Client: A tyrosine sits on a strand of my target, 8-oxo-dGTP diphosphatase from Erwiniaceae, facing a minibinder of 71 residues.

The target is: MRKNSVSDFEFTGVKLALIYRDKIVVIRRDNNPNIPYPDMYDVTGGTREGNETPMECAFREAREELNLSLTSELVIWMKNYSDHPQGYFMVCNIERYHVDSMRLGNEGQYISLMDLNNFLKSENVVPFVKARLNDYITS

The starting binder is: MSEEVEIRFTLVPPPSDDEELSPDDPPGMLLRVELKDPNGNTEIVYFSPDLSEELIEEYLKEILRLFLASR

Computed backbone of the complex, before any changes:
């Protein structure tokens, strides 16, 4: 019998907020009118590939987009959302060595280590990301 | 007294094993910008090599404005 508690559930994608002290890792989405949320502030994540678990998907996206190798013990909060867009939202605490190693990878105009309060106040954050991050902040 | 903000520009190589990079063309260098204020507050940014200088300047002005406002 295959043991697969999370991969047995349907999900279309993930988002992963990476927190370092009072900062959050932000991706500025491409300024392409043919994509959703062009030119907005986002967190790492993306669409499920194959039969990935939510953790595998999130960590693959972080490697591809940020050059970060993350492990499950860094995840401090995770929630599955059934409303659009369906999927998981996760929060990781990262450390100085992650900050030192991160690099802009395959998507986005830039990445930044932005003040978390500025991110939460910004009107340029992808709306569902902002809402779901606020769920974590208020939990 | 005036407060100083240090801004450091560094060119850094992109990730070497990213499968999305073309093997026929060497990837451009990323522009790394680090902002520091006297209290140790920092901001770090990595710009895509695909951005024009004009767009980088526009984004840096925005980033600096937000950085100064967070103090």
């Amino acid at each position: 019998m295959r043991k697969n508690s999370v991969s047995d559930f349907e999900f279309t994608g993930v988002k992963l907020a990476l927190i370092y002290r009072d900062k959050i890792v932000v991706i500025r989405r491409d300024n392409n009118p043919n994509i959703p949320y062009p030119d907005m502030y986002d967190v790492t994540g993306g669409t499920r590939e194959g039969n990935e678990t939510p953790m595998e998907c999130a960590f693959r996206e972080a490697r591809e987009e940020l050059n970060l190798s993350l492990t499950s013990e860094l995840v401090i909060w995770m929630k599955n959302y059934s409303d659009h867009p369906q999927g998981y939202f996760m929060v990781c605490n990262i450390e100085r060595y992650h900050v030192d190693s991160m690099r802009l990878g395959n998507e986005g105009q830039y990445i930044s280590l932005m003040d978390l309060n500025n991110f939460l106040k910004s009107e340029n954050v992808v709306p569902f990301v902002k809402a779901r991050l606020n769920d974590y902040i208020t939990s | 007294m005036s407060e100083e903000v240090e801004i450091r520009f560094t060119l850094v190589p992109p990730p070497s094993d990213d499968e999305e990079l073309s093997p026929d063309d060497p990837p451009g260098m990323l522009l790394r910008v680090e902002l520091k204020d006297p209290n140790g507050n920092t901001e770090i940014v990595y710009f895509s090599p695909d951005l024009s200088e004009e767009l980088i300047e526009e984004y840096l002005k925005e980033i600096l404005r937000l950085f100064l406002a967070s103090r």

How do they meet?

Consultant: That tyrosine is the target's Y110. The binder's third strand pairs backbone to backbone with the target's Q109, I111 and L113, while its helix lies across Y110 and reaches toward R28. Every structure and binding outcome here is a computed prediction, with nothing measured.

Client: Taking the starting binder as the parent sequence, true or false: F47→H strengthens binding.

Consultant: False; predicted binding gets much weaker. The binder's F47, on the pairing strand, rests against the target's Y110, and with histidine there is no reliable bound arrangement. A smaller, more polar ring probably makes a poor substitute in this nonpolar contact.

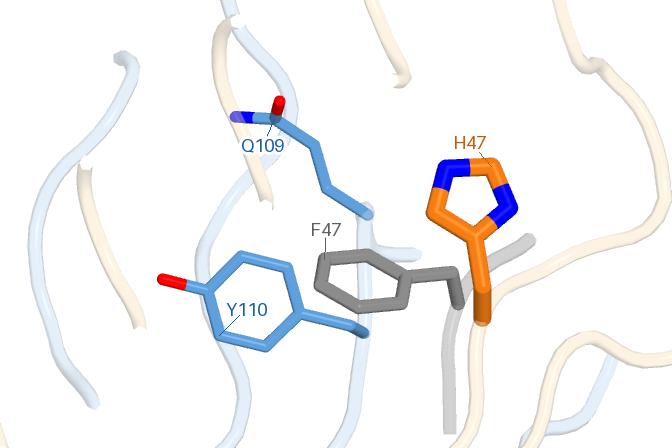
F47→H beside the target's Q109 and Y110, with the old side chain gray, the new one orange and target residues blue. The close-ups each come from a single predicted structure, whose polar contacts are dashed; the discussion ignores those that don't recur across predictions.

Client: Does E20→D + N41→P make the binder stick better?

Consultant: No, it is predicted to bind far worse. Loop position 20 has no lasting target contact either way. The binder's N41 loses its hydrogen bond to the target's K23, which proline only grazes, and its S70 leaves the target's D115. Proline lacks a backbone NH and may disturb the strand, though neither change is tested alone.

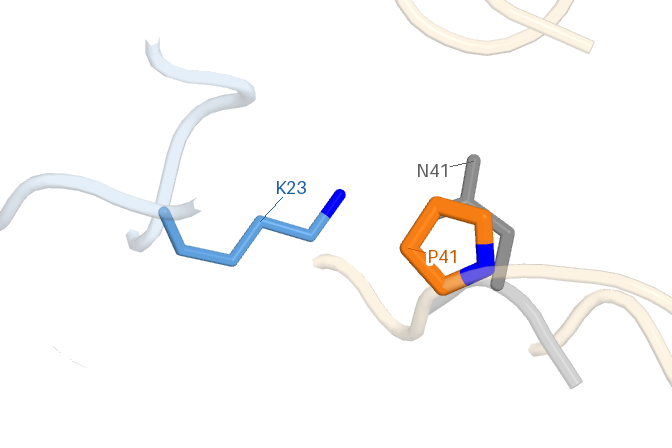
N41→P near the target's K23.

Client: Tell me what E19→Q + E62→D does to affinity.

Consultant: It lowers predicted affinity. The binder's helix residue E62 forms a salt bridge with the target's R28 and a hydrogen bond with its Y41. Aspartate keeps the charge but makes neither, presumably because it is a carbon shorter. Loop position 19 stays clear of the target, so E62→D is the likelier cause.

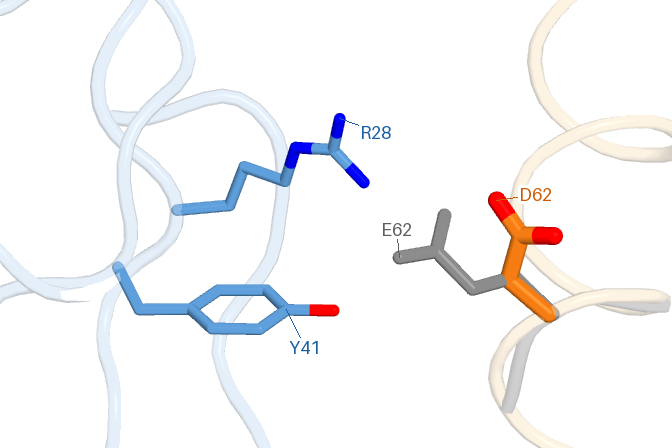
E62→D with the target's R28 and Y41.

Client: True or false: V12→R strengthens binding.

Consultant: False; computed binding falls sharply. V12, on the binder's first strand, only brushes the target's R103, and arginine finds no stable partner. Elsewhere, the binder's Y46 and L66 lose hydrogen bonds to R103 and N118, and S70 loses D115. A long, charged side chain may shift how the binder sits, but the local contacts do not explain so large a drop.

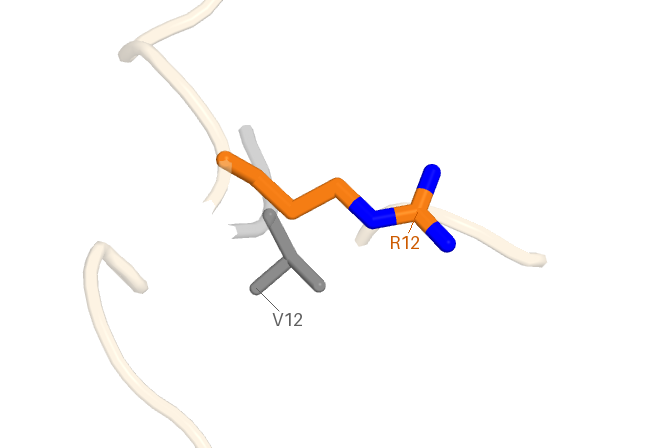
V12→R, with the old binder laid onto the new pose and no target residue close enough to draw.

Client: Does T42→D + I44→Y improve the hold?

Consultant: No, the prediction is much worse. Both sit on the pairing strand. Tyrosine keeps the backbone bond to the target's L113, adds side-chain contact with V99 and L113, and hydrogen-bonds to R96. However, position 42 loses its backbone bond to the target's K23, and the binder's K36 comes near the like-charged R96. Those costs may outweigh the gains, and I cannot blame either change alone.

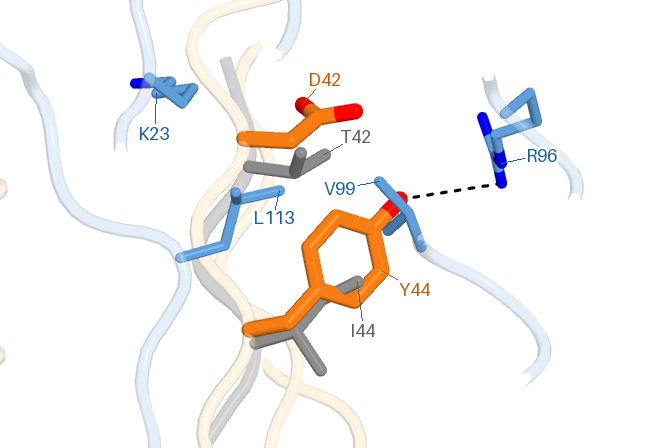
T42→D + I44→Y with the target's K23, R96, V99 and L113.

Client: What does F47→W do to affinity?

Consultant: It lowers it greatly in the prediction. The phenylalanine contact with the target's Y110 gives way to a complex with no dependable placement. Since histidine also fares badly, I infer that this position needs phenylalanine's particular size and nonpolar character, beyond simply an aromatic ring.

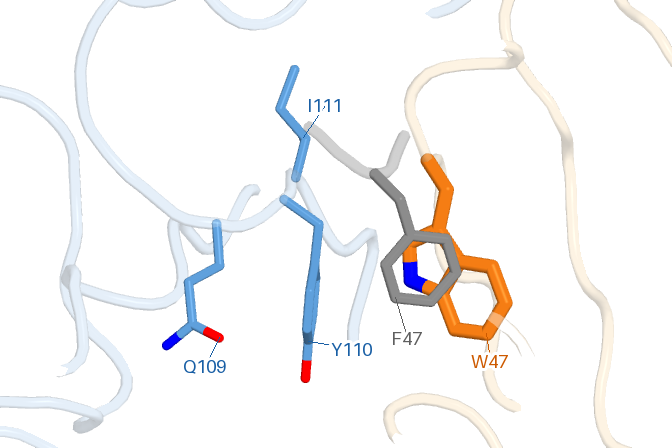
F47→W beside the target's Q109, Y110 and I111.

Client: True or false: Y59→H strengthens binding.

Consultant: True, predicted binding improves. On the binder's helix, Y59 touches the target's R28, Q109 and Y110 and hydrogen-bonds to D39 and Q109. Histidine gives up D39, keeps the Q109 bond and still lies against R28 and Y110, while adding a hydrogen bond to R28. A compact ring that can donate and accept hydrogen bonds plausibly suits this polar rim.

The binder's P15 also gains contact with L104, although Y46 loses its bond to the M102 backbone and S70 leaves D115. This candidate becomes the parent sequence.

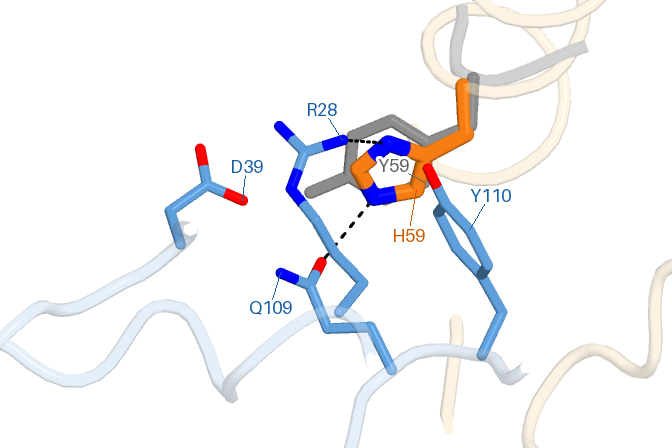
Y59→H among the target's R28, D39, Q109 and Y110.

Client: Does L51→Q + H59→I make that parent stick better?

Consultant: No, modelled binding is far worse, and no trustworthy complex emerges. In the parent, the binder's loop residue L51 leans on the target's Q109, and H59 bonds to Q109 and R28. Isoleucine's side chain cannot hydrogen-bond, and glutamine makes position 51 polar, so either change could be responsible.

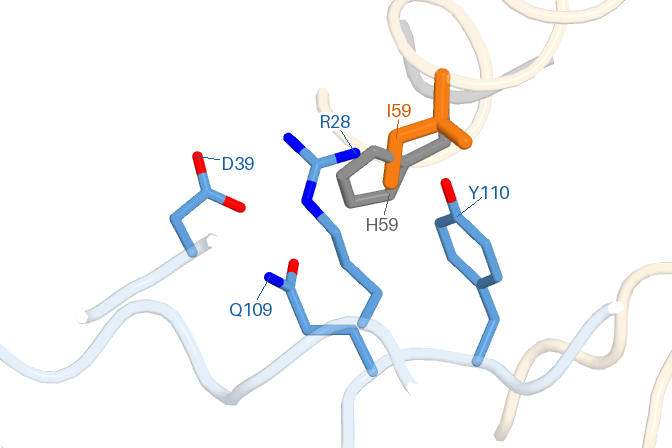
H59→I, laid onto the parent's pose, with the target's R28, D39, Q109 and Y110.

Client: Tell me what I44→V + L51→T does to affinity.

Consultant: Predicted affinity drops steeply. The binder's I44 pairs through its backbone with the target's L113, and L51 covers Q109; with both side chains shortened, the binder has no convincing position. Lost nonpolar bulk is a possible reason. Both candidates that replace L51 fare badly, but each carries another change.

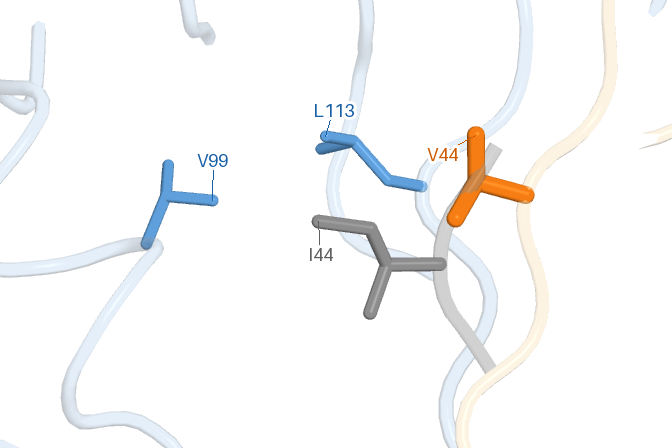
I44→V near the target's V99 and L113.

Client: True or false: P15→T + S70→A strengthens binding.

Consultant: False; predicted binding is essentially unchanged. The binder's loop residue P15 touches the target's N67, R103 and L104, and threonine lets those contacts go. At the helix end, serine and alanine alike only skim N118. The proline's contacts appear dispensable, and the parent stays as it is.

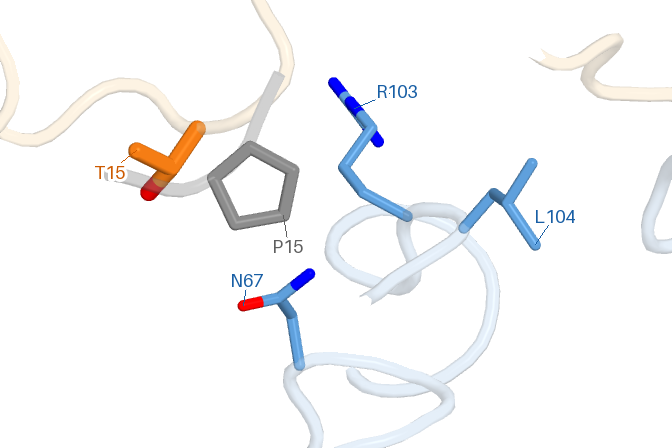
P15→T with the target's N67, R103 and L104.

Client: Does S16→G help the binder stick?

Consultant: No, computed binding stays roughly where it is. Neither serine nor glycine at this binder loop position makes lasting contact with the target, and any added flexibility seems to matter little.

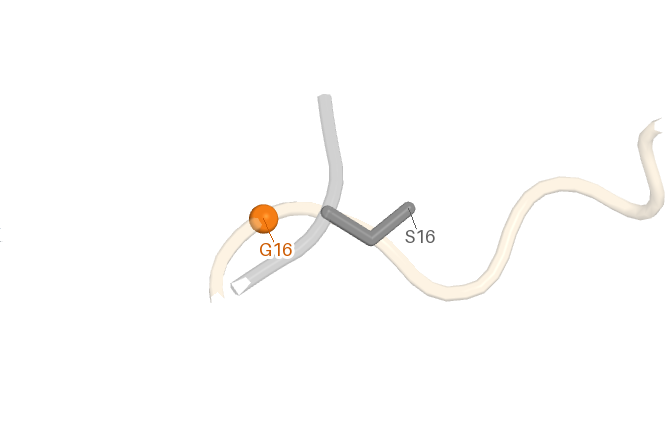
S16→G, with no target residue close enough to draw.

Client: What does N41→F + V45→I do to affinity?

Consultant: It lowers it, by prediction. On the pairing strand, phenylalanine loses N41's hydrogen bond to the target's K23, as proline does. Isoleucine keeps valine's contacts with Y110 and S112, but the binder's H59 loses its bond to R28. The missing hydrogen bonds may explain the decline, though extra bulk at 45 could contribute.

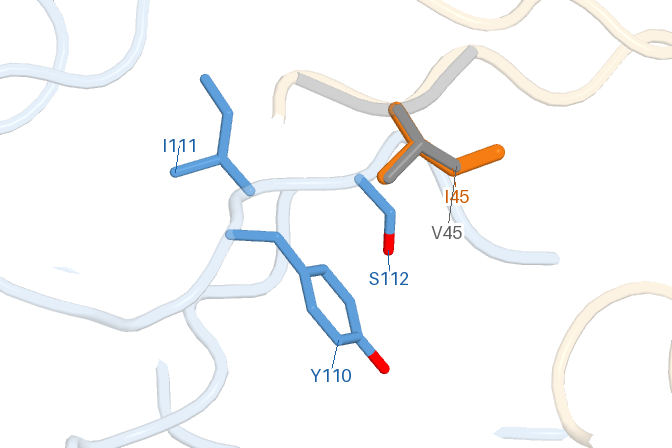
V45→I beside the target's Y110, I111 and S112.

Client: True or false: L30→Q + I44→W strengthens binding.

Consultant: True, binding is predicted to improve. On the binder's second strand, position 30 trades contact with the target's R103 for contact with L104 and a hydrogen bond to its backbone. Tryptophan at 44 preserves the backbone pairing with L113 and spreads over V99, M102, I111, S112 and L113, a largely nonpolar patch suited to a broad ring.

The binder's E43 gains a salt bridge with K23 and contact with M114, while T42 loses its K23 bond and P15 leaves L104. The credit belongs to the pair, especially as tyrosine at 44 fares badly in different company. Both changes join H59 in the parent sequence.

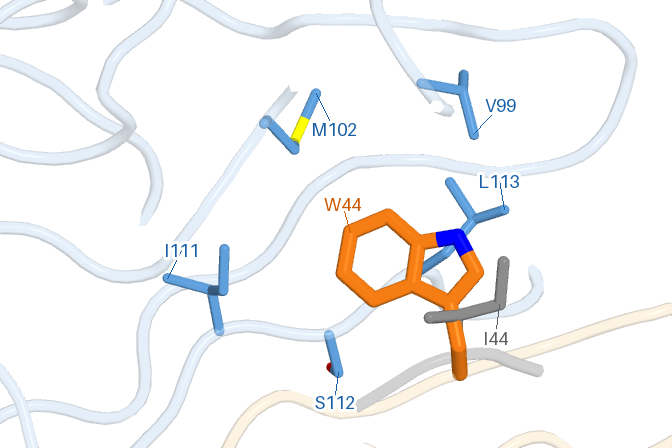
I44→W with the target's V99, M102, I111, S112 and L113.

Client: Does S48→K make it stick better?

Consultant: No, predicted binding stays about level. Just past the pairing strand, lysine keeps serine's backbone bond and contact with the target's Q109, and adds a salt bridge to the target's D30. Water may compete with that charge pair enough to cancel the benefit. The parent keeps serine.

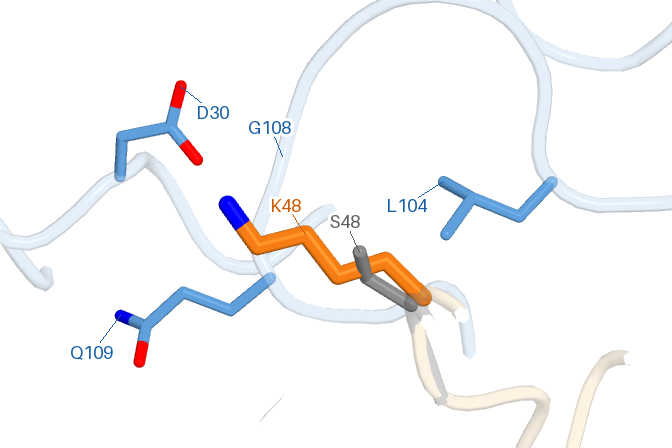
S48→K with the target's D30, L104, G108 and Q109.

Client: Tell me what A69→S does to affinity.

Consultant: It leaves predicted affinity much the same. Alanine, near the end of the binder's helix, has no settled target contact, and serine merely grazes the target's N118, apparently too little to matter. It is not carried forward.

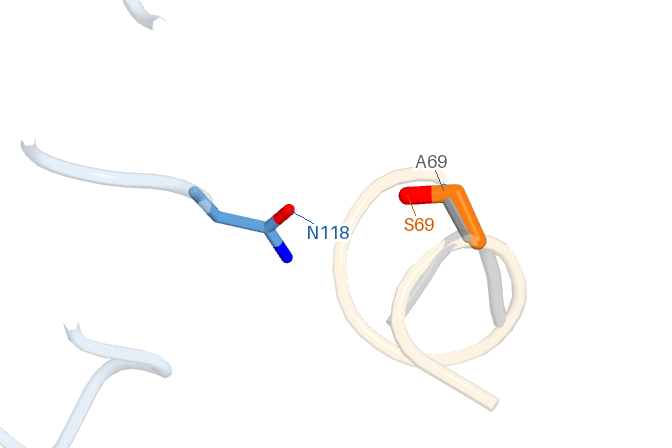
A69→S near the target's N118.

Client: True or false: Q30→G + E62→W strengthens binding.

Consultant: False; modelled binding gets far weaker. Glycine removes the binder's hydrogen bond to the target's L104 backbone, and tryptophan forfeits the links to the target's R28 and Y41. The binder's N41 and E43 also lose contacts with K23, and E43 leaves L113, while Y46 newly touches L104. Losing polar anchors in separate places probably explains it, though their shares are unknown.

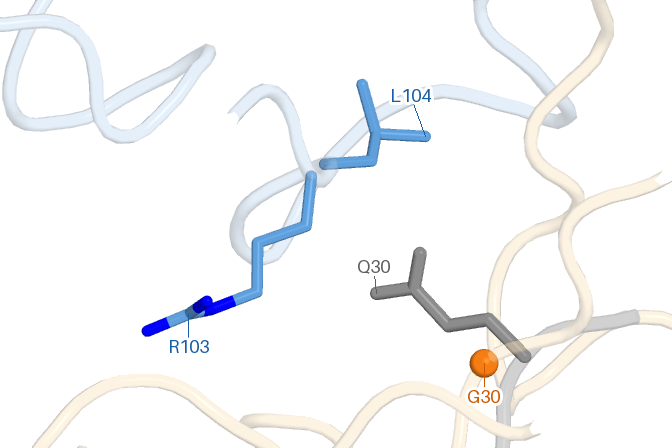
Q30→G beside the target's R103 and L104.

Client: Which design comes out best overall?

Consultant: The starting binder with L30→Q + I44→W + Y59→H. It is predicted to bind better than the start, and its interface is modelled with confidence.

Its sequence is: MSEEVEIRFTLVPPPSDDEELSPDDPPGMQLRVELKDPNGNTEWVYFSPDLSEELIEEHLKEILRLFLASR

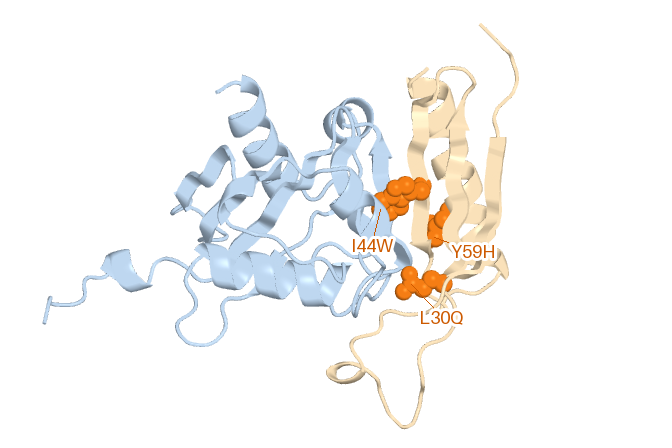
The whole final complex, with the target pale blue, the binder pale orange and side chains that differ from the start as orange spheres.

Client: So what does this target want from a binder?

Consultant: The predictions favor backbone pairing from binder positions 44, 46 and 48 to the target's L113, I111 and Q109. Around its Y110, they favor phenylalanine at 47, supported by V45 and I63, and histidine at 59 bonding to R28 and Q109. Tryptophan at 44 over the nonpolar patch and glutamine at 30 against the L104 backbone are favored together.

At the edges, the predictions favor a glutamate at 62 long enough to reach R28, a hydrogen-bonding side chain at 41 for K23, and leucine at 51, although that evidence comes from paired changes. Binder positions 15, 16, 69 and 70 and the side chain at 48 look tolerant. The predictions argue against histidine or tryptophan at 47, arginine at 12 and stripping away the polar anchors, and an added salt bridge alone need not improve expected binding.